# A minibinder against a Bacillaceae ferritin

The starting design was an 86-residue minibinder that lay against a ferritin from Bacillaceae, using its third and fourth helices and the loop between them.

Target sequence: MGWMYNYYDFEEGLRQNQSLFRDINQATNDEYQAIQYYSALANMAPNNQIKQTILGIRQDEIRHFNWFSRSYHRLTNHFPNLTIATPPKSFQEGVKESLKDEGKTPAFYRSIAARTTDEPTRRRFLRAADDEARHEQLFKQIARQTGIREV

Starting binder: MKKAEDLNFDDFLEAYKKRKPKSVEEIRQFIFDYFKPYASEEELKNEVEAIGVLSFIFSQSKSLKEIIKYLKVLFKYYVYFIKLNQ

Structure prediction before any mutation:
């Protein structure tokens, strides 16, 4: 039964890696779409202070996108699949959607960090999770400033 | 400044084939030169530098089909960027 046990462990390792790599690709494309989405959202901002806040968030998303793309290529020898975002229909809807997405993202990134043995990838997903938690707080401030109801 | 509506992928692909960029730096310069008539030079330069991993992915592509795939992704991204800023 030793060979069956070793074979069984090997197959489980492949499934865990496939799930991890799928999630890293998803995270990479989510950041790519966020860059586009926040460009459009910043152009809709009601004042320059809010616009600059969103552009600062966008700068972090660019950094995360570059980190995750390189991690994906290093771990898989493949390039991620990337798609174009649908822009927000309005500033209000964009802020509401951003609050929802930024609130969920830290847990997703920490889950990825917990499942990889690649230290640069773990470190970068943990840092990105912290950034996304801060972004949620910034969007909460924007919602308060503009009378947008939080979910 | 030229309008984003005048951009099309076939012209972009022909320009790439003529230019034949072979490094990350050459790909970045090609993108900058191609889109410069449609955008602020400072904003475009910053954007080309910020999205550097696309140039890296592109320079590591091994087949013409893969190169064209990422040229389409790249083209769509910069059209999106230019439309937002016009």
């Amino acid at each position: 039964m030793g060979w069956m046990y070793n074979y069984y462990d090997f197959e489980e390792g492949l499934r865990q890696n496939q799930s991890l790599f799928r999630d890293i690709n998803q995270a990479t494309n989510d950041e790519y779409q966020a860059i586009q989405y926040y460009s459009a959202l910043a152009n809709m901002a009601p004042n320059n202070q809010i616009k600059q806040t969103i552009l600062g968030i966008r700068q972090d998303e660019i950094r995360h996108f570059n980190w995750f793309s390189r991690s994906y290529h290093r771990l898989t020898n493949h390039f991620p699949n990337l798609t174009i975002a649908t822009p927000p229909k309005s500033f209000q809807e964009g802020v509401k959607e951003s609050l929802k997405d930024e609130g969920k993202t830290p847990a997703f990134y920490r889950s990825i960090a917990a499942r990889t043995t690649d230290e640069p990838t773990r470190r970068r997903f943990l840092r990105a999770a912290d950034d996304e938690a801060r972004h949620e707080q910034l969007f909460k401030q924007i919602a308060r400033q503009t009378g947008i109801r939080e979910v | 400044m030229k309008k984003a509506e005048d951009l099309n992928f076939d012209d972009f692909l022909e320009a790439y084939k003529k230019r034949k960029p072979k490094s990350v730096e050459e790909i970045r310069q090609f993108i900058f030169d191609y889109f410069k008539p449609y955008a602020s030079e400072e904003e475009l330069k910053n954007e080309v530098e910020a999205i550097g991993v696309l140039s890296f992915i592109f320079s590591q592509s091994k087949s013409l089909k893969e190169i064209i795939k990422y040229l389409k992704v790249l083209f769509k991204y910069y059209v999106y960027f230019i439309k937002l800023n016009q």

In helix 3, E47 formed a salt bridge with target R58, and I51 rested against target I62. The binder's loop covered target Y32, F65, N66 and F79. Helix 4 ran along the target's loop from F79 to I84 and its helix from Y32 to N43.

Nothing was measured at the bench: all structures and effects described here came from a structure prediction model. Each trial mutated the best design so far, called the parent, and was compared with it.

## Helix 3, the loop and the middle of helix 4

Trial 1 changed A to V at position 50, L to I at 54 and F to P at 56. A50 had grazed target I62 and N66, L54 had lain against target Y32 and F65, and F56 had brushed target R70. The variant scored below the parent. V50 reached target Y32, I35, I62 and F65, and P56 met target H73, but I54 lost steady contact and binder I51 left target I62. Valine may simply have displaced its neighbours from that hydrophobic patch.

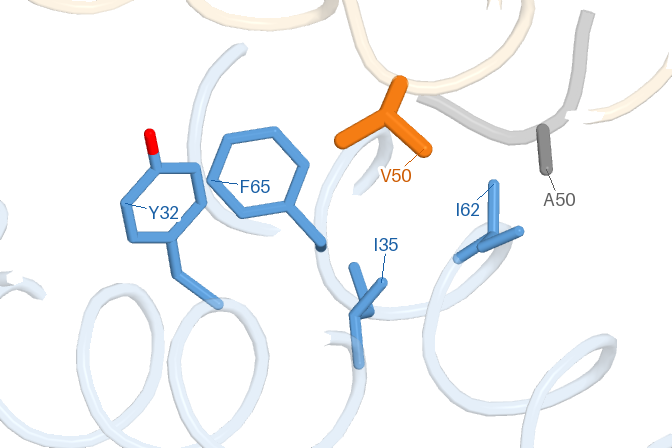
A to V at 50 beside target Y32, I35, I62 and F65, with the old binder laid onto the new pose (old side chain gray, new orange, target blue). Dashes in these pictures mark polar contacts in a single prediction; only those that persist from model to model count as bonds in the text.

Trial 2 changed Y to R at position 77 and L to F at 84. Y77 had touched target Y32 and Q36 and hydrogen-bonded to target R58; L84 had covered target S39 and A40, its backbone bonded to target N43. Predicted binding fell sharply, and the model could not place the binder reliably. Arginine near target R58 may have been repelled, though the bulkier F84 could also have contributed.

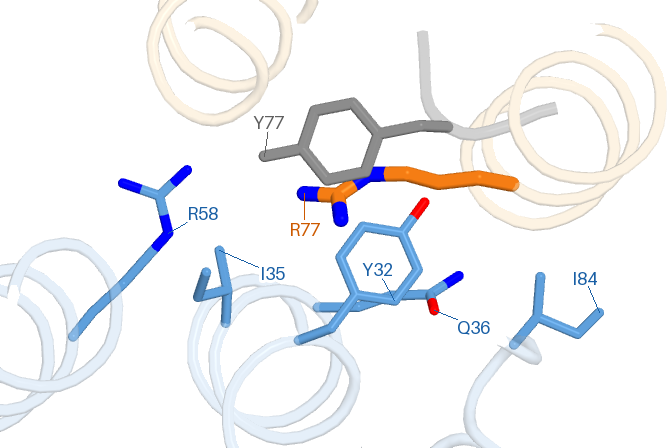
Y to R at 77, with target Y32, I35, Q36, R58 and I84.

Trial 3 changed E to R at position 47, the partner of target R58, and F to M at 56, on the fringe of target R70. This pair scored far below the parent and gave no dependable pose. Turning a salt bridge into a meeting of like charges was the likelier cause.

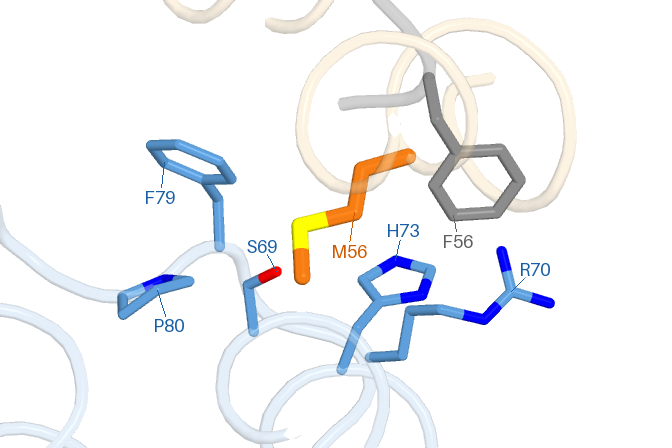
F to M at 56, with target S69, R70, H73, F79 and P80.

Trial 4 changed V to D at position 53 and I to W at 57, which had contacted target F65 and N66, and target F79, respectively. It scored about level with the parent, which was retained. D53 left target F65 but formed a salt bridge with target R70, while W57 spread over target F65, S69, F79, P80 and L82. The gains may have been offset by the cost of shielding a charge from water.

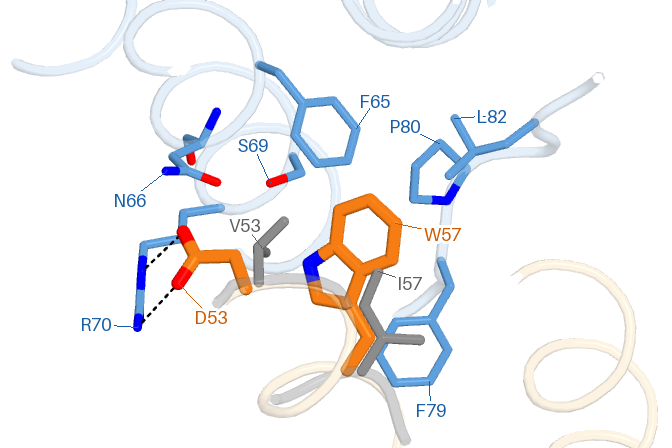
I to W at 57 and V to D at 53, with target F65, N66, S69, R70, F79, P80 and L82.

Trial 5 changed L to I at position 54, V to I at 73 and Y to I at 77. L54 and Y77 had both touched target Y32, and V73 had met target L82. The mutations were predicted to diminish binding greatly, leaving the pose uncertain. Isoleucine lacks tyrosine's ring and hydroxyl, so losing the bond to target R58 was one possible reason.

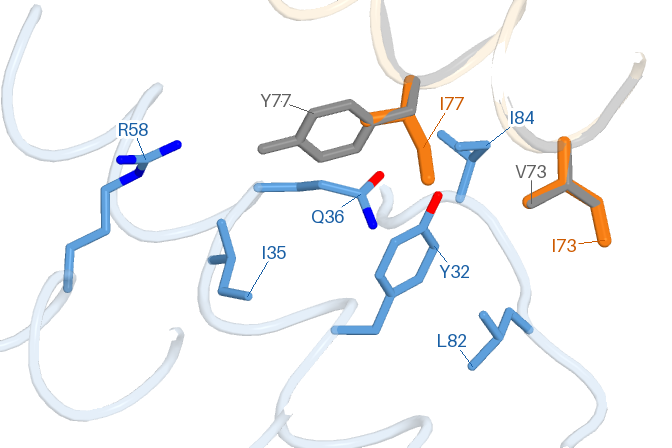
Y to I at 77 and V to I at 73, laid onto the parent's pose, with target Y32, I35, Q36, R58, L82 and I84.

## Position 54 and the end of helix 4

Trial 6 changed L to D at position 54, Y to F at 80 and L to S at 84. L54 had contacted target Y32 and F65, and L84 target S39, A40 and N43. Y80 had leaned on target Q36 and I84, hydrogen-bonding to the Q36 backbone. The variant scored far above the parent and replaced it, carrying all three mutations forward.

D54 formed a salt bridge with target R70. F80 settled among target Q36, A40, I84, A85 and P87, a largely nonpolar pocket that plausibly suited a ring without a hydroxyl. S84 kept the backbone bond to target N43, and binder N85 gained a hydrogen bond to that same residue, perhaps because serine let the helix approach more closely. No single mutation could be credited.

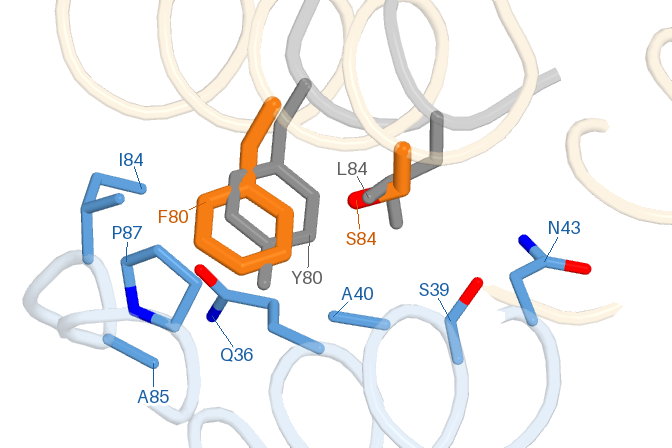
Y to F at 80 and L to S at 84, with target Q36, S39, A40, N43, I84, A85 and P87.

Trial 7 changed D to V at position 54, the partner of target R70, and S back to L at 84, beside target A40 and N43. Predicted binding diminished. V54 found no lasting contact, and L84 covered target S39 and A40 without the backbone bond to N43. Since F80 remained, the drop suggested that D54, S84 or both had contributed to the previous gain.

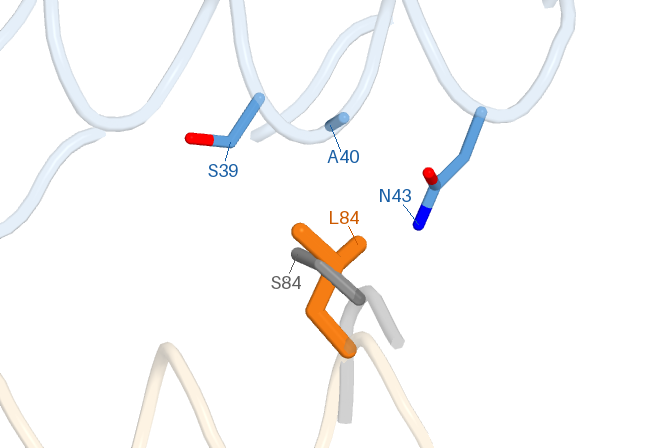
S to L at 84, with target S39, A40 and N43.

Trial 8 changed A to F at position 50, K to N at 69 and S to G at 84. A50 had touched target I62 and bonded through its backbone to target N66, K69 had skimmed target N81, and S84 had adjoined target A40 and N43. The result scored far below the parent, without a trustworthy pose. Phenylalanine may have crowded a close approach, and glycine tends to loosen helices.

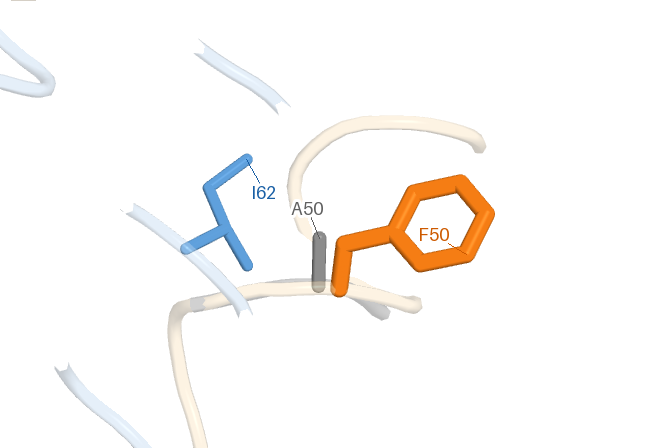
A to F at 50, with target I62.

Trial 9 changed D to I at position 54, Y to F at 77 and F to H at 80. D54 had paired with target R70, Y77 had lain across target Y32, I35 and Q36, and F80 had filled its pocket. A large loss of binding was predicted, and no reliable complex emerged. Removing the acid, removing the hydroxyl or making the pocket's ring more polar could each have mattered.

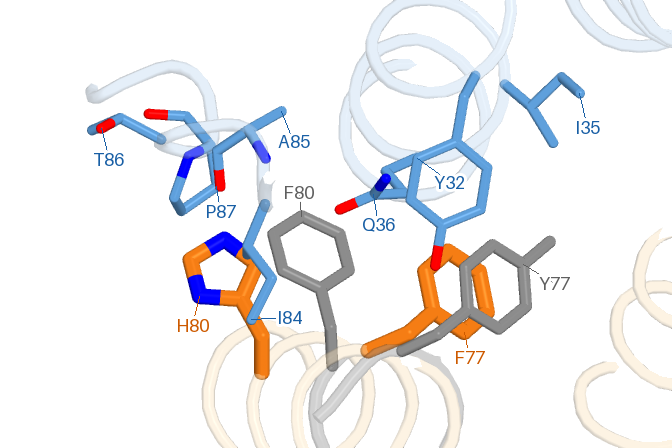
F to H at 80 and Y to F at 77, with target Y32, I35, Q36, I84, A85, T86 and P87.

Trial 10 changed F to L at position 58, V to I at 73 and F to D at 80. These had contacted, in turn, target H73, target Y32 and L82, and the pocket beside target I84. The variant scored far below the parent and could not be docked with confidence. Burying a charge in a nonpolar pocket was probably costly.

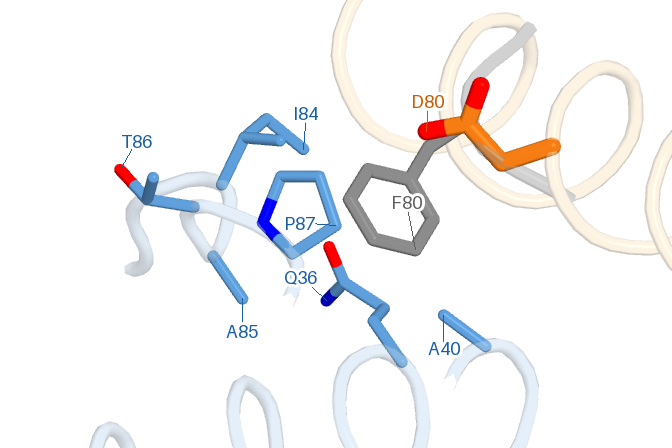
F to D at 80, with target Q36, A40, I84, A85, T86 and P87.

## The loop's edge and the hydrophobic contacts

Trial 11 changed F to W at position 58, next to target H73, and K to Q at 62, which had hydrogen-bonded to the backbone of target N77. Predicted binding was essentially unchanged, and the parent stayed. W58 made no persistent contact and Q62 only grazed target F79, suggesting that the original contacts contributed little.

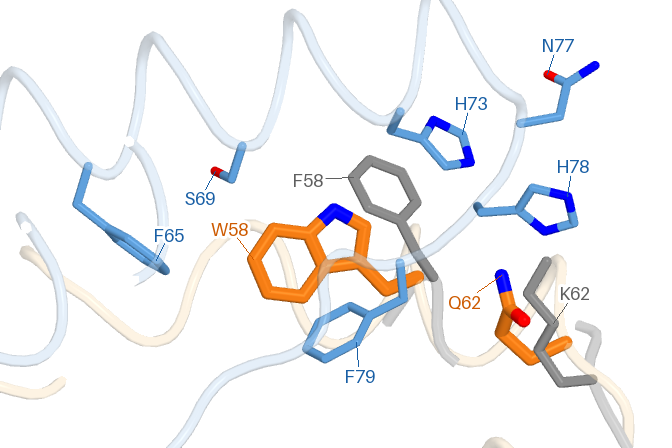
F to W at 58 and K to Q at 62, with target F65, S69, H73, N77, H78 and F79.

Trial 12 changed V to F at position 73, against target Y32 and L82, and F to N at 80, in the pocket by target I84. Together they were predicted to diminish binding severely, and the placement became unreliable. One site may have been overfilled while the other lost its hydrophobic occupant.

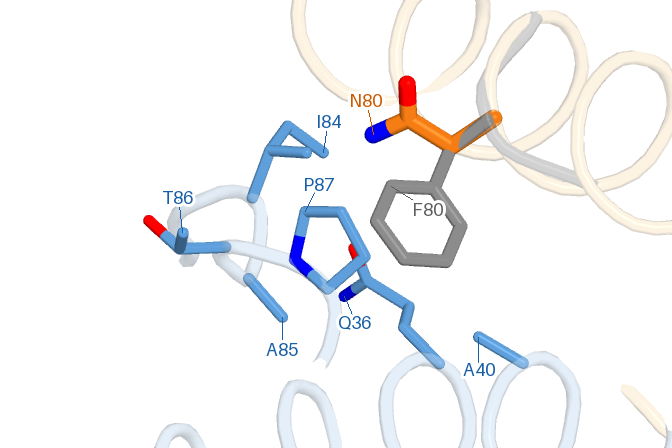
F to N at 80, laid onto the parent's pose, with target Q36, A40, I84, A85, T86 and P87.

Trial 13 changed D to T at position 54, F to S at 80 and S to N at 84, whose partners had included target R70, I84 and N43, respectively. It scored far below the parent, with no convincing pose. Threonine could not form the salt bridge, and serine probably left the pocket mostly empty.

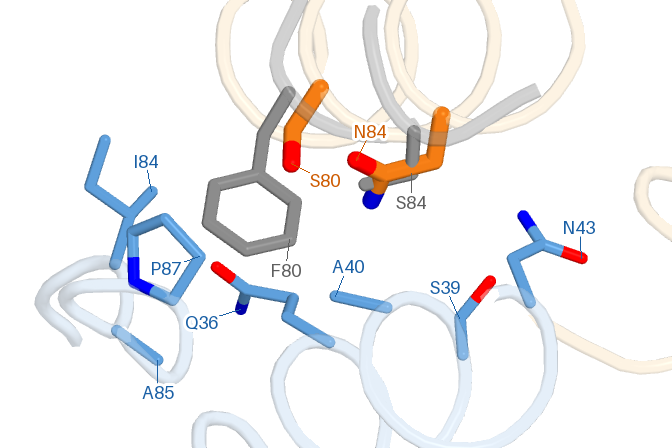
S to N at 84 and F to S at 80, with target Q36, S39, A40, N43, I84, A85 and P87.

Trial 14 changed K to L at position 22, which had no steady partner, and I to F at 51, which had touched target I35. The variant scored below the parent. L22 stayed clear of the target, while F51 met target Y32 and F65. Helix 4 lost contacts with target A40 and A85 and the bond from binder N85 to target N43, so the larger ring may have shifted the whole binder.

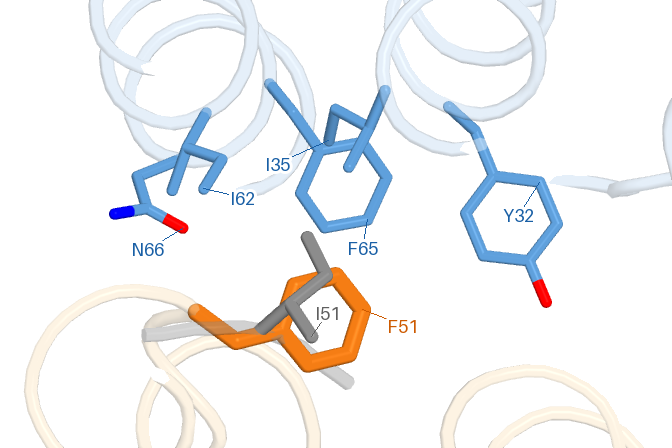
I to F at 51, with target Y32, I35, I62, F65 and N66.

Trial 15 changed K to V at position 62, Y to R at 70 and Y to I at 77. K62 had bonded to target N77, Y70 had rested on target F79, and Y77 had spanned target Y32, I35 and Q36. Predicted binding dropped steeply. V62 lost contact, R70 of the binder still touched target F79, and I77 retained only target Y32. Isoleucine was probably too short to cover what tyrosine had.

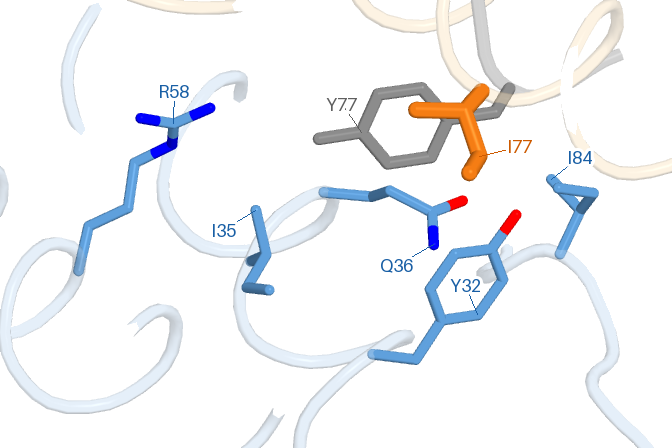
Y to I at 77, with target Y32, I35, Q36, R58 and I84.

Trial 16 changed I to K at position 51, beside target I35, and V to A at 73, beside target Y32 and L82. This variant scored far below the parent, its pose unresolved. A charge on the hydrophobic patch and a gap left by alanine were both plausible causes.

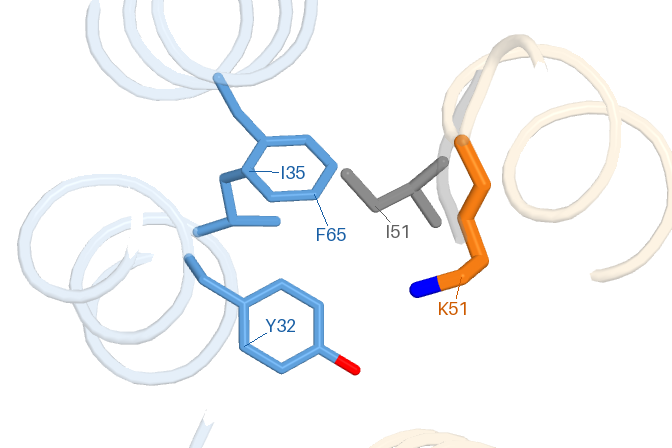
I to K at 51, laid onto the parent's pose, with target Y32, I35 and F65.

## In and around the binder's loops

Trial 17 changed S to N at position 40 and S to L at 59, loop residues with no steady target contact. The pair was predicted to boost binding and became the parent. Neither new side chain engaged the target, but binder V53 gained contacts with target N66, S69 and R70. The loop may have been reshaped, although the contacts did not explain how.

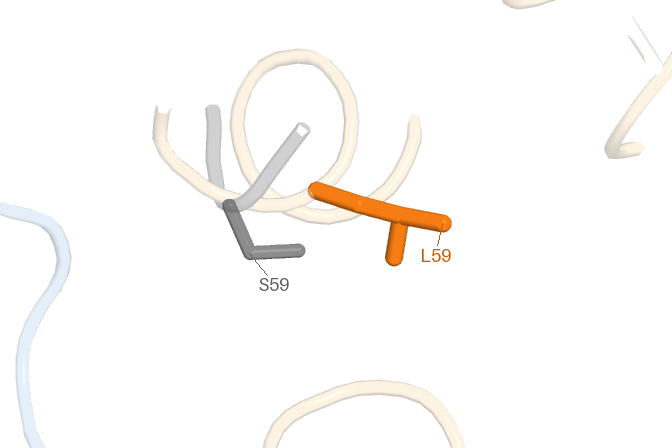
S to L at 59, with no target residue near enough to draw.

Trial 18 changed A to T at position 50, V to S at 53 and N to L at 85. A50's backbone had bonded to target N66, V53 had nestled among target F65, N66, S69, R70 and F79, and N85 had bonded to target N43. The variant scored far below the parent and had no reliable placement. Serine offered less nonpolar surface, and leucine's side chain could not hydrogen-bond; either may have hurt.

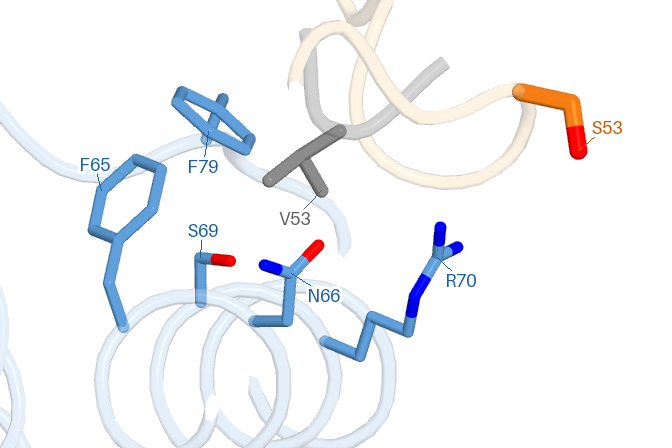
V to S at 53, laid onto the parent's pose, with target F65, N66, S69, R70 and F79.

## The whole interface

The best design came from trial 17. It carried N40, D54, L59, F80 and S84, scored far above the start and had a confidently predicted interface.

Final binder: MKKAEDLNFDDFLEAYKKRKPKSVEEIRQFIFDYFKPYANEEELKNEVEAIGVDSFIFLQSKSLKEIIKYLKVLFKYYVFFIKSNQ

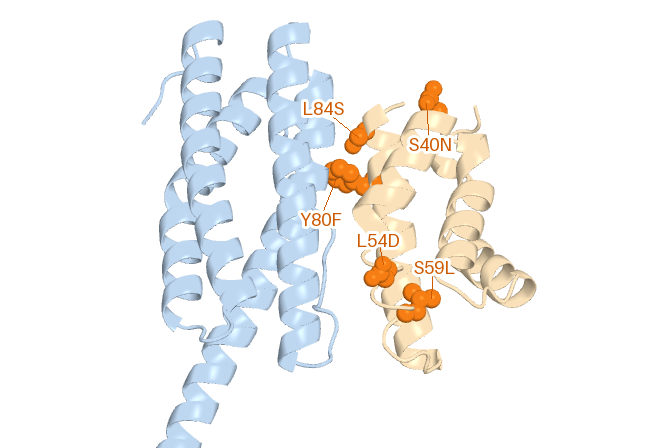
The final complex, target pale blue and binder pale orange, with side chains that differ from the start as orange spheres.

The predictions favored a hydrophobic centre on the binder: I51, V73 and Y77 around target Y32, Y70 against target F79, and F80 in the pocket formed by target Q36, A40, I84, A85 and P87. V53 covered target F65, although aspartate was tolerated there alongside W57. Around this centre they favored acids at 47 and 54 for target R58 and R70, a small A50 near target N66, and S84 and N85 bonding to target N43.

Most mutations came in groups, so the warnings applied to combinations. The predictions disfavored variants with positive charge near target R58, a polar replacement for F80, any tested replacement for Y77, a resized residue at 51 or 73, or more bulk at 50 or 84.